# Fitting a helical minibinder to a DUF559 domain-containing protein

The site on this DUF559 domain-containing protein mixes leucine, methionine and aromatic side chains with polar, often acidic ones. A binder has to cover the greasy surface while compensating any polar groups it strips of water.

Target sequence: MKNTQIFARQLRRSLTPTERRLWYLLRNRHFACYKFRRQHPVGPYILDFACCATRLAIELDGGQHDERRAYDVRRTRWLQSQGWRVLRFWNNEFEEYEDAVMQRILEALESPMPSPRPSP

Starting 75-residue binder: QDLYIKYVLELIRRARAKGYSPPQIAEILKAMRKEKNAFLKKMKKAGKLKTKEGKKEIRELYRKLYEKYKKEIDQ

Modelled complex:
Amino acid sequence: MKNTQIFARQLRRSLTPTERRLWYLLRNRHFACYKFRRQHPVGPYILDFACCATRLAIELDGGQHDERRAYDVRRTRWLQSQGWRVLRFWNNEFEEYEDAVMQRILEALESPMPSPRPSP
Amino acid sequence: QDLYIKYVLELIRRARAKGYSPPQIAEILKAMRKEKNAFLKKMKKAGKLKTKEGKKEIRELYRKLYEKYKKEIDQ
Repeated sequence: MKNTQIFARQLRRSLTPTERRLWYLLRNRHFACYKFRRQHPVGPYILDFACCATRLAIELDGGQHDERRAYDVRRTRWLQSQGWRVLRFWNNEFEEYEDAVMQRILEALESPMPSPRPSP
Repeated sequence: QDLYIKYVLELIRRARAKGYSPPQIAEILKAMRKEKNAFLKKMKKAGKLKTKEGKKEIRELYRKLYEKYKKEIDQ
């Protein structure tokens, strides 16, 4: 069963076609001139796609295992405590409803984020 | 590609300002995307997709699509 484990590991490490397509939408300031970075580290976490200027993270979810849900909850809460918003889409959501996803991303980029209390 | 995305985002903003719902905007954009993809497929078949002349034709199509759907949103 060594080949089966090798394939599973390779699948977890490779970019999906959907991830590639989302990156092509975001890269090179294509999306409203916002700068997105791929695999951007923030504290103990790595963000799939990050706009640092607006502190918006965009992530695709393939719906793998339930254990990832608890990790995702802790991760999202920590990122929010640092002023980040995490916008998560199912893979099929982006594949089937790309224009709706673009609307949600634009809305998030243009909406002011509540920051940690900036006044005294 | 950045020109097309620019026009899509401007249409979203304009449609919102006119009171269109997100599903209505998505249908407009879906129609525009279908026209774009059909044109790009034609350009690819003709071997023009990556030529200087073909890229100019694609940019002009994007401008025409933007004006067409902007007019539809404005009415």

All structures and effects on binding described here were computed, and none was measured.

In the starting model, the binder's first helix laid I5, V8, L9 and I12 across a patch that included target L25, F31, M102 and L106. Its second helix ran past target D99 and Q103, and binder arginines paired with target D99 and E110. Each design was made from, and compared with, the best one so far, called the baseline. All changes were to the binder.

## 1. R13K and A26F

R13 formed a salt bridge with target E110, while A26 only grazed target Q103. Together the changes were predicted to weaken binding greatly, and no reliable pose emerged. Lysine may have lacked arginine's reach, or phenylalanine may have crowded the interface.

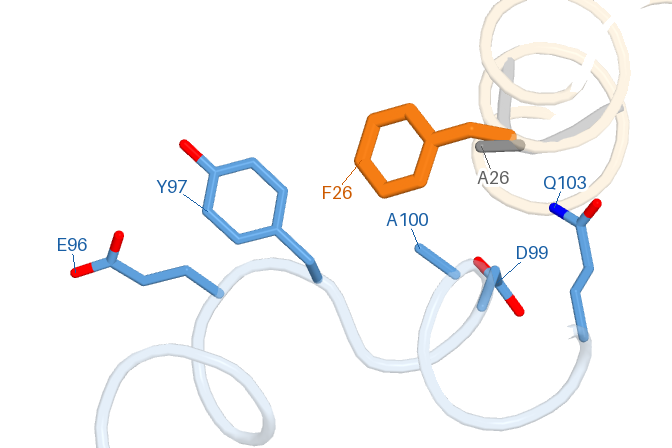
A26F overlaid on the baseline pose near target D99 and Q103, with the old side chain gray, the new one orange and target residues blue. In every panel, a dashed line is a polar contact in that particular model; the text follows the consensus of the predictions, so the two can differ.

## 2. R16N and K30N

R16 bridged to target E110 and hydrogen-bonded to the backbone of target Q103; K30 brushed target D99. Predicted affinity was far lower, and the binder's placement became uncertain. Removing positive charges beside an acidic surface was a plausible cause.

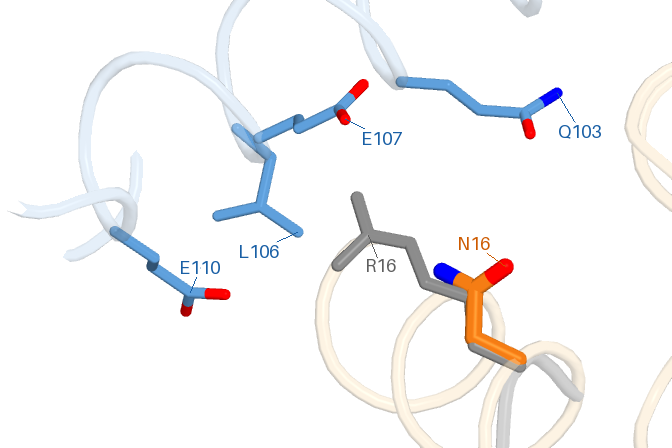
R16N overlaid on the baseline pose near target Q103, E107 and E110.

## 3. L9W and R16S

L9 nestled against target F31, A32 and L106, and R16 engaged target Q103 and E110. This pair was predicted to weaken binding sharply, leaving no convincing complex. Tryptophan may have been too bulky for the patch, or serine too short for arginine's partners.

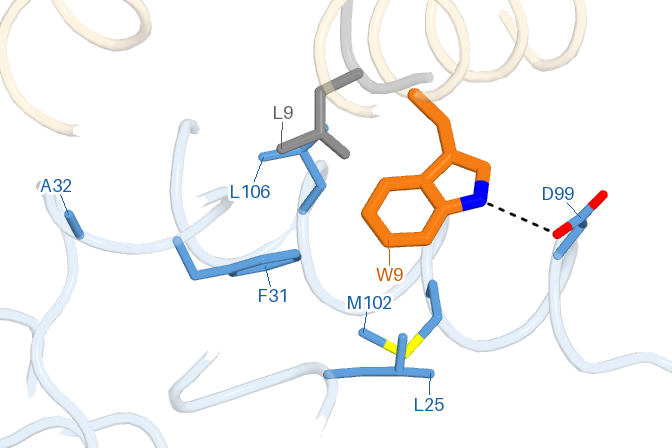
L9W beside target F31, A32, M102 and L106.

## 4. L9I and I12N

Both original residues lay against target L106, with L9 also meeting target F31 and I12 target Q103. The design had much lower predicted affinity and no dependable pose. Burying asparagine's amide could have been costly, though isoleucine's different branching might also have mattered.

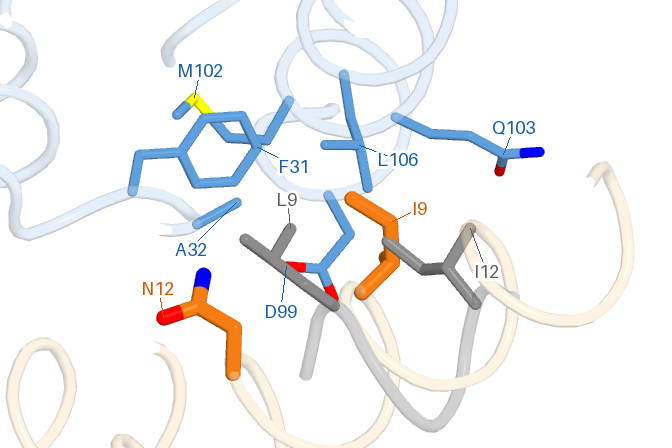
L9I and I12N facing target F31, Q103 and L106.

## 5. R13M and P22T

R13 paired with target E110, and the backbone of P22, in the second helix, hydrogen-bonded to target Q103. Predicted affinity was lower. In a shifted pose, M13 rested on target A32, while T22 kept the backbone bond and touched target E107. Binder D2 gained a salt bridge to target R21, but V8 left target M102. The new contacts apparently did not repay the lost E110 bridge and disturbed packing.

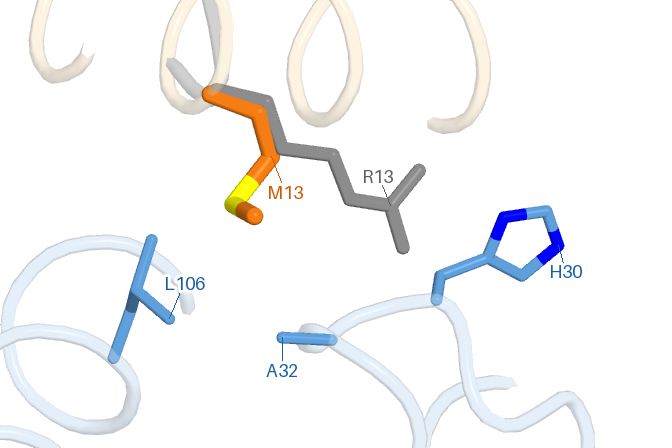
R13M near target H30, A32 and L106, with the previous binder overlaid on the new pose.

## 6. L9M and L29K

L9 sat against target F31, A32 and L106, and L29 against target D99. Replacing both was predicted to weaken binding substantially, and the binder could not be placed reliably. Lysine beside an aspartate looks attractive, but these flexible side chains may have packed less well than the leucines.

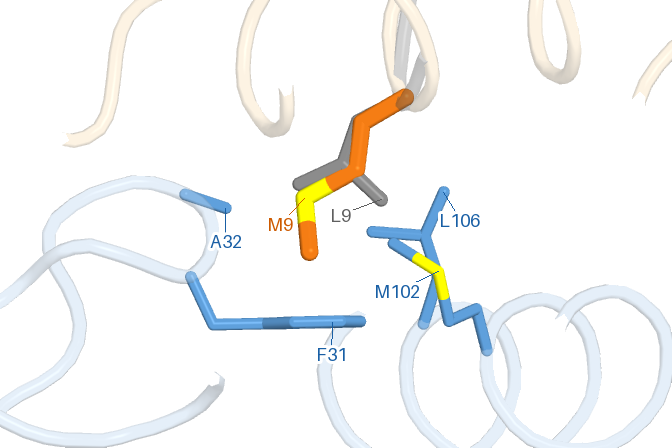
L9M overlaid on the baseline pose near target F31, M102 and L106.

## 7. V8E and I12M

V8 covered target M102, and I12 touched target Q103 and L106. Predicted affinity came out far lower, without a trustworthy pose. A carboxylate against methionine seemed the likelier problem, although the changes were not separated.

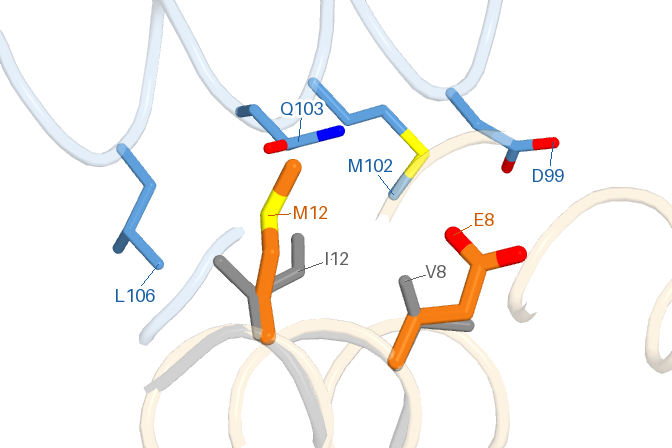
V8E and I12M overlaid on the baseline pose near target D99, M102 and L106.

## 8. R14Y and P22S

R14, in the first helix, had no persistent contact with the target, while P22 bonded through its backbone to target Q103. The changes were predicted to strengthen binding greatly, and both entered the baseline.

S22 preserved the backbone bond and added a hydrogen bond to target E107, something proline's side chain cannot do. Elsewhere, binder D2 moved from target H30 to target L25 and a salt bridge with target R21, and binder R33 settled against target Y97. Serine's hydroxyl offered the most direct explanation, but Y14 may have helped indirectly.

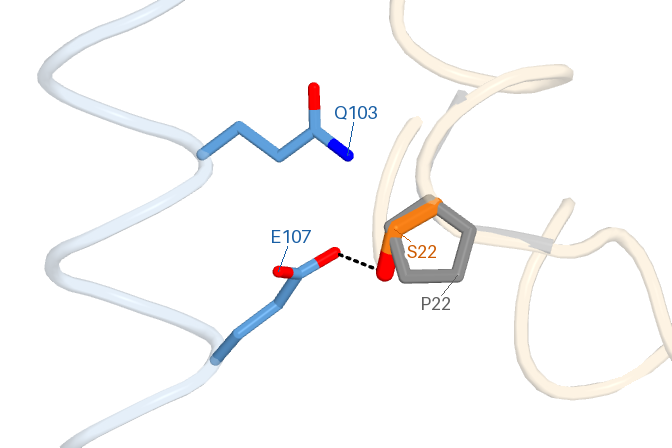
P22S beside target Q103 and E107, with the previous binder overlaid on the new pose.

## 9. L9K and R13A

In the new baseline, L9 contacted target F31 and L106, and R13 still bridged to target E110. Predicted affinity was much lower, with no credible pose. Putting charge into the nonpolar patch and deleting a salt bridge could each have been responsible.

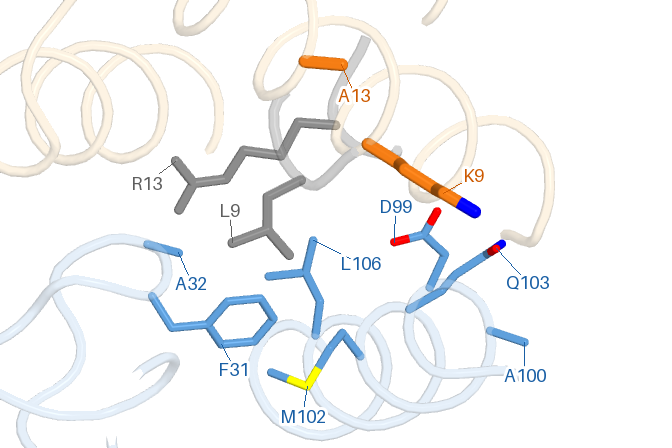
L9K and R13A near target F31, A32, M102 and L106.

## 10. I25Q and R33P

On the second helix, I25 leaned on target Q103, while R33 lay against target Y97 and paired with target D99. This combination was predicted to weaken binding markedly. Q25 gained a hydrogen bond to target Q103, but P33 merely touched target D99, and binder D2 lost target R21. The missing salt bridges, perhaps with helix strain from proline, probably outweighed the new contacts.

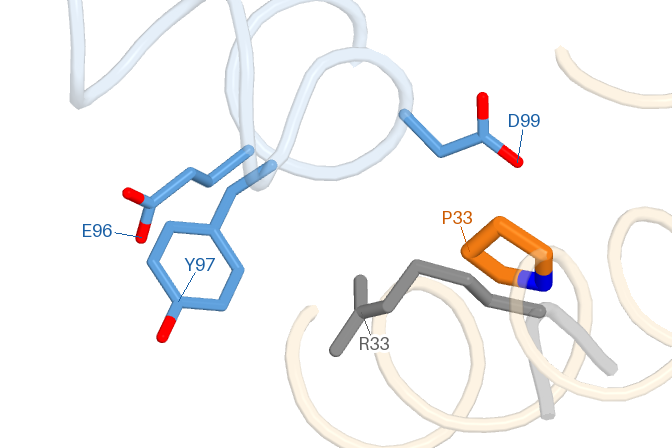
R33P beside target E96, Y97 and D99.

## 11. A31G and A46K

Neither of these second-helix alanines made lasting contact with the target. Predicted affinity was essentially unchanged, and the baseline was kept. G31 and K46 also stayed clear of the interface, which probably explains the tolerance.

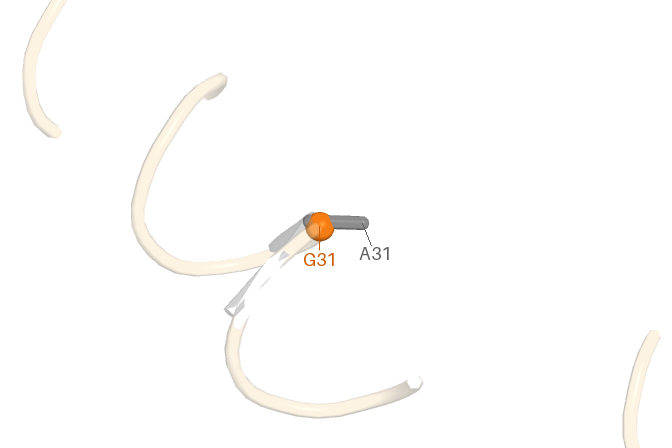
A31G, with no target residue near enough to draw.

## 12. I12S and R13P

I12 met target Q103 and L106, next to the bridge from R13 to target E110. The changes were predicted to weaken binding severely, and no clear binding mode remained. Serine offers little nonpolar surface, and proline removed the charge and may have distorted the first helix.

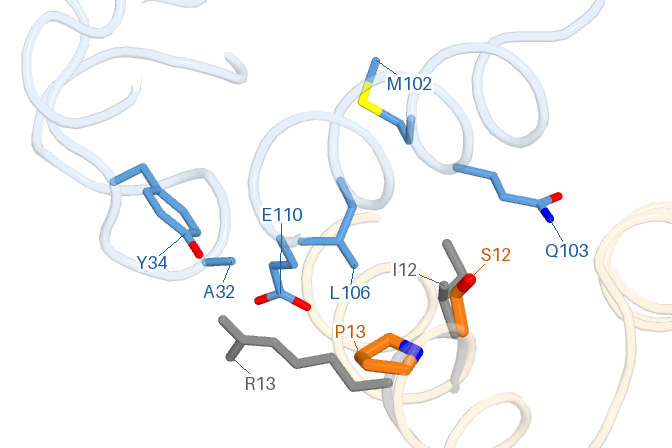
I12S and R13P overlaid on the baseline pose near target Q103, L106 and E110.

## 13. R13W and R33L

These arginines paired with target E110 and D99, respectively. With both replaced, predicted affinity was far lower and the pose unresolved. Nonpolar side chains presumably could not stand in for charge pairing with those carboxylates.

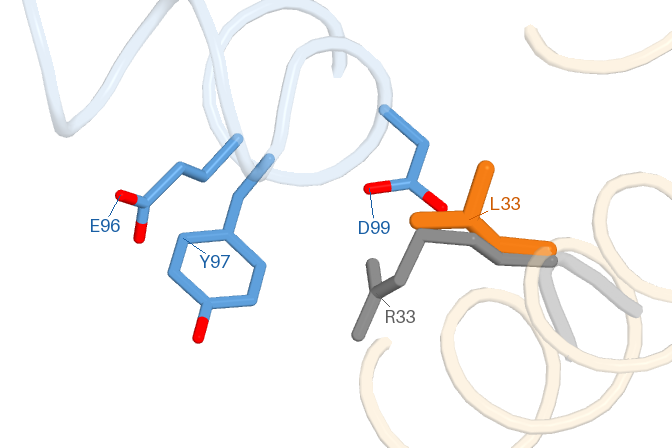
R33L overlaid on the baseline pose near target E96, Y97 and D99.

## 14. Q1K and L29H

Q1, in the N-terminal loop, hydrogen-bonded to target Y24, and L29 rested on target D99 and Q103. Much lower affinity was predicted, with no secure placement. Histidine's polar ring may have fitted poorly in leucine's space, but there were no reliable contacts to settle the cause.

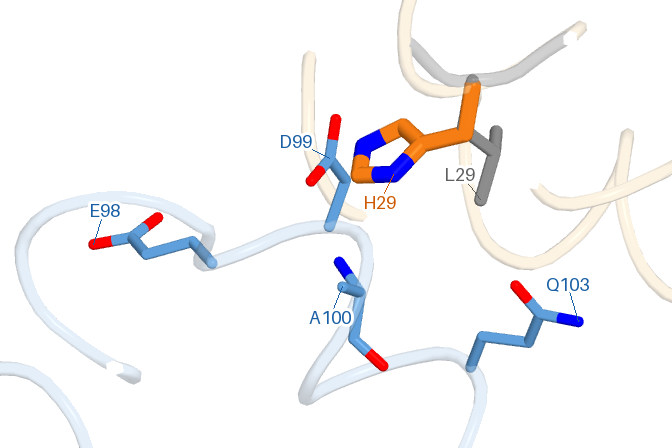
L29H overlaid on the baseline pose near target D99, A100 and Q103.

## 15. Y14E and S22P

Y14 had no stable partner on the target, whereas S22 bonded to target Q103 and E107. The pair was predicted to weaken binding greatly. E14 remained off the interface, P22 kept only the backbone bond to target Q103, and binder D2 slipped from target R21 back to target H30. This supported a role for the serine hydroxyl, although position 14 had again changed alongside it.

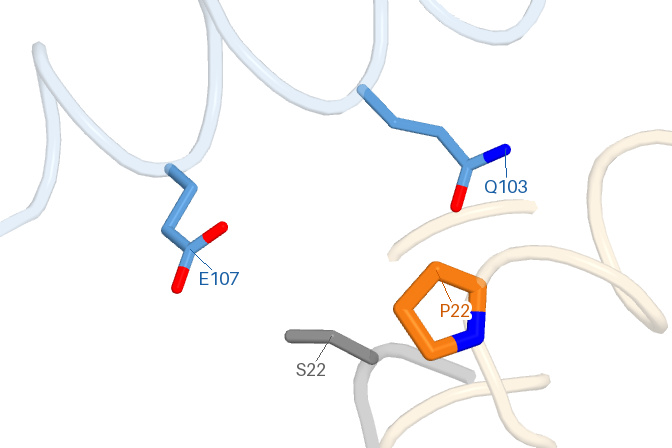
S22P beside target Q103 and E107.

## 16. D2Q and S22A

D2 bridged to target R21 and touched target L25, while S22 engaged target Q103 and E107. Predicted affinity was again far lower. Q2 lay against target H30, and A22 scarcely reached target Q103. Losing the aspartate's charge, the serine's hydroxyl or both probably loosened the interface.

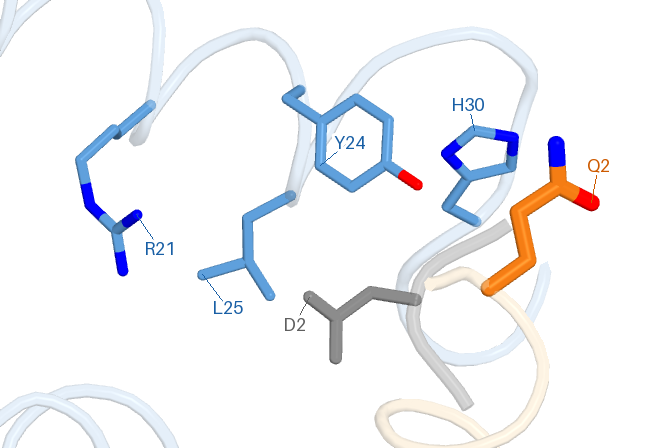
D2Q near target R21, Y24, L25 and H30.

## 17. D2S and S22P

The starting contacts were the same, D2 with target R21 and L25, and S22 with target Q103 and E107. These changes were predicted to weaken binding by a wide margin. S2 turned to target H30, and P22 retained the backbone bond to target Q103 without bonding to target E107. A small polar residue at position 2 apparently could not make up for the lost pairings.

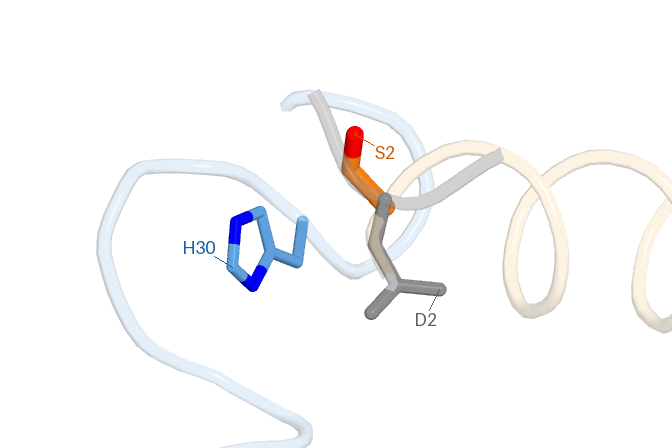
D2S beside target H30, with the previous binder overlaid on the new pose.

## 18. I12V and R16H

I12 contacted target Q103 and L106, and in this baseline R16 formed its salt bridge with target E107. Predicted affinity was higher, and both changes were carried forward.

V12 kept isoleucine's partners, H16 hydrogen-bonded to and rested against target E107, and binder L9 gained contact with target M102. The smaller valine may have let the helix seat more snugly while histidine preserved a polar link, but neither change could be credited alone.

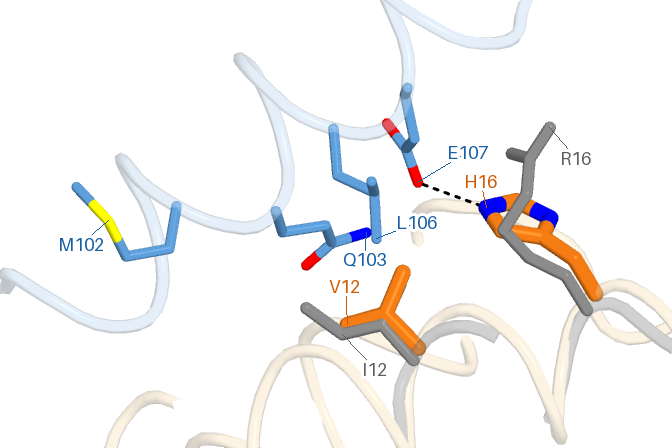
I12V and R16H facing target M102, Q103, L106 and E107.

## What the predictions favor

Design 18 was the best overall. It carried I12V, R14Y, R16H and P22S, and its predicted affinity was far higher than that of the starting binder, with a confidently modelled interface.

Final binder sequence: QDLYIKYVLELVRYAHAKGYSSPQIAEILKAMRKEKNAFLKKMKKAGKLKTKEGKKEIRELYRKLYEKYKKEIDQ

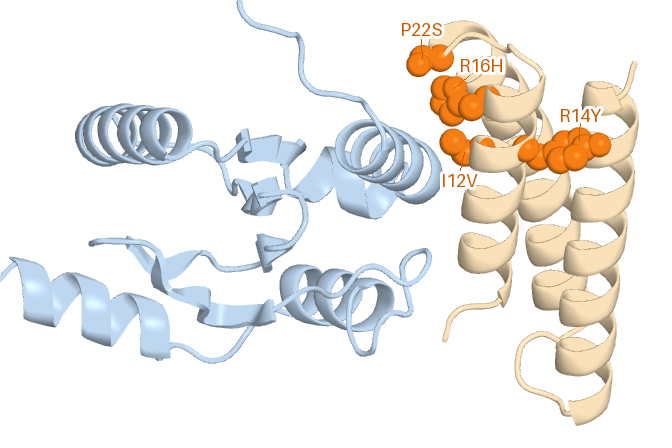
The final complex, with the target pale blue, the binder pale orange and side chains that differ from the start as orange spheres.

The predictions favor a stripe of modestly sized aliphatic side chains on the binder's first helix, at positions 5, 8, 9 and 12, with L9 against target F31, M102 and L106. On the second helix, they favor I25 and L29 lying along target Q103 and D99.

Around that core, they favor matched polar partners: arginine at binder position 13 for target E110 and at 33 for target D99, and aspartate at 2 for target R21. Target E107 was best served by serine at 22 together with histidine at 16, so an acid did not always need a salt bridge. Binder Y14 accompanied the gain in predicted affinity without a clear role, while positions 31 and 46 tolerated the changes tried.

The models argue against charged, polar or oversized side chains in the nonpolar stripe, proline within the contacting stretches of helix, and removal of the flanking salt bridges or the hydroxyl at position 22. Because the changes always came in pairs, each preference at a single position remains an inference.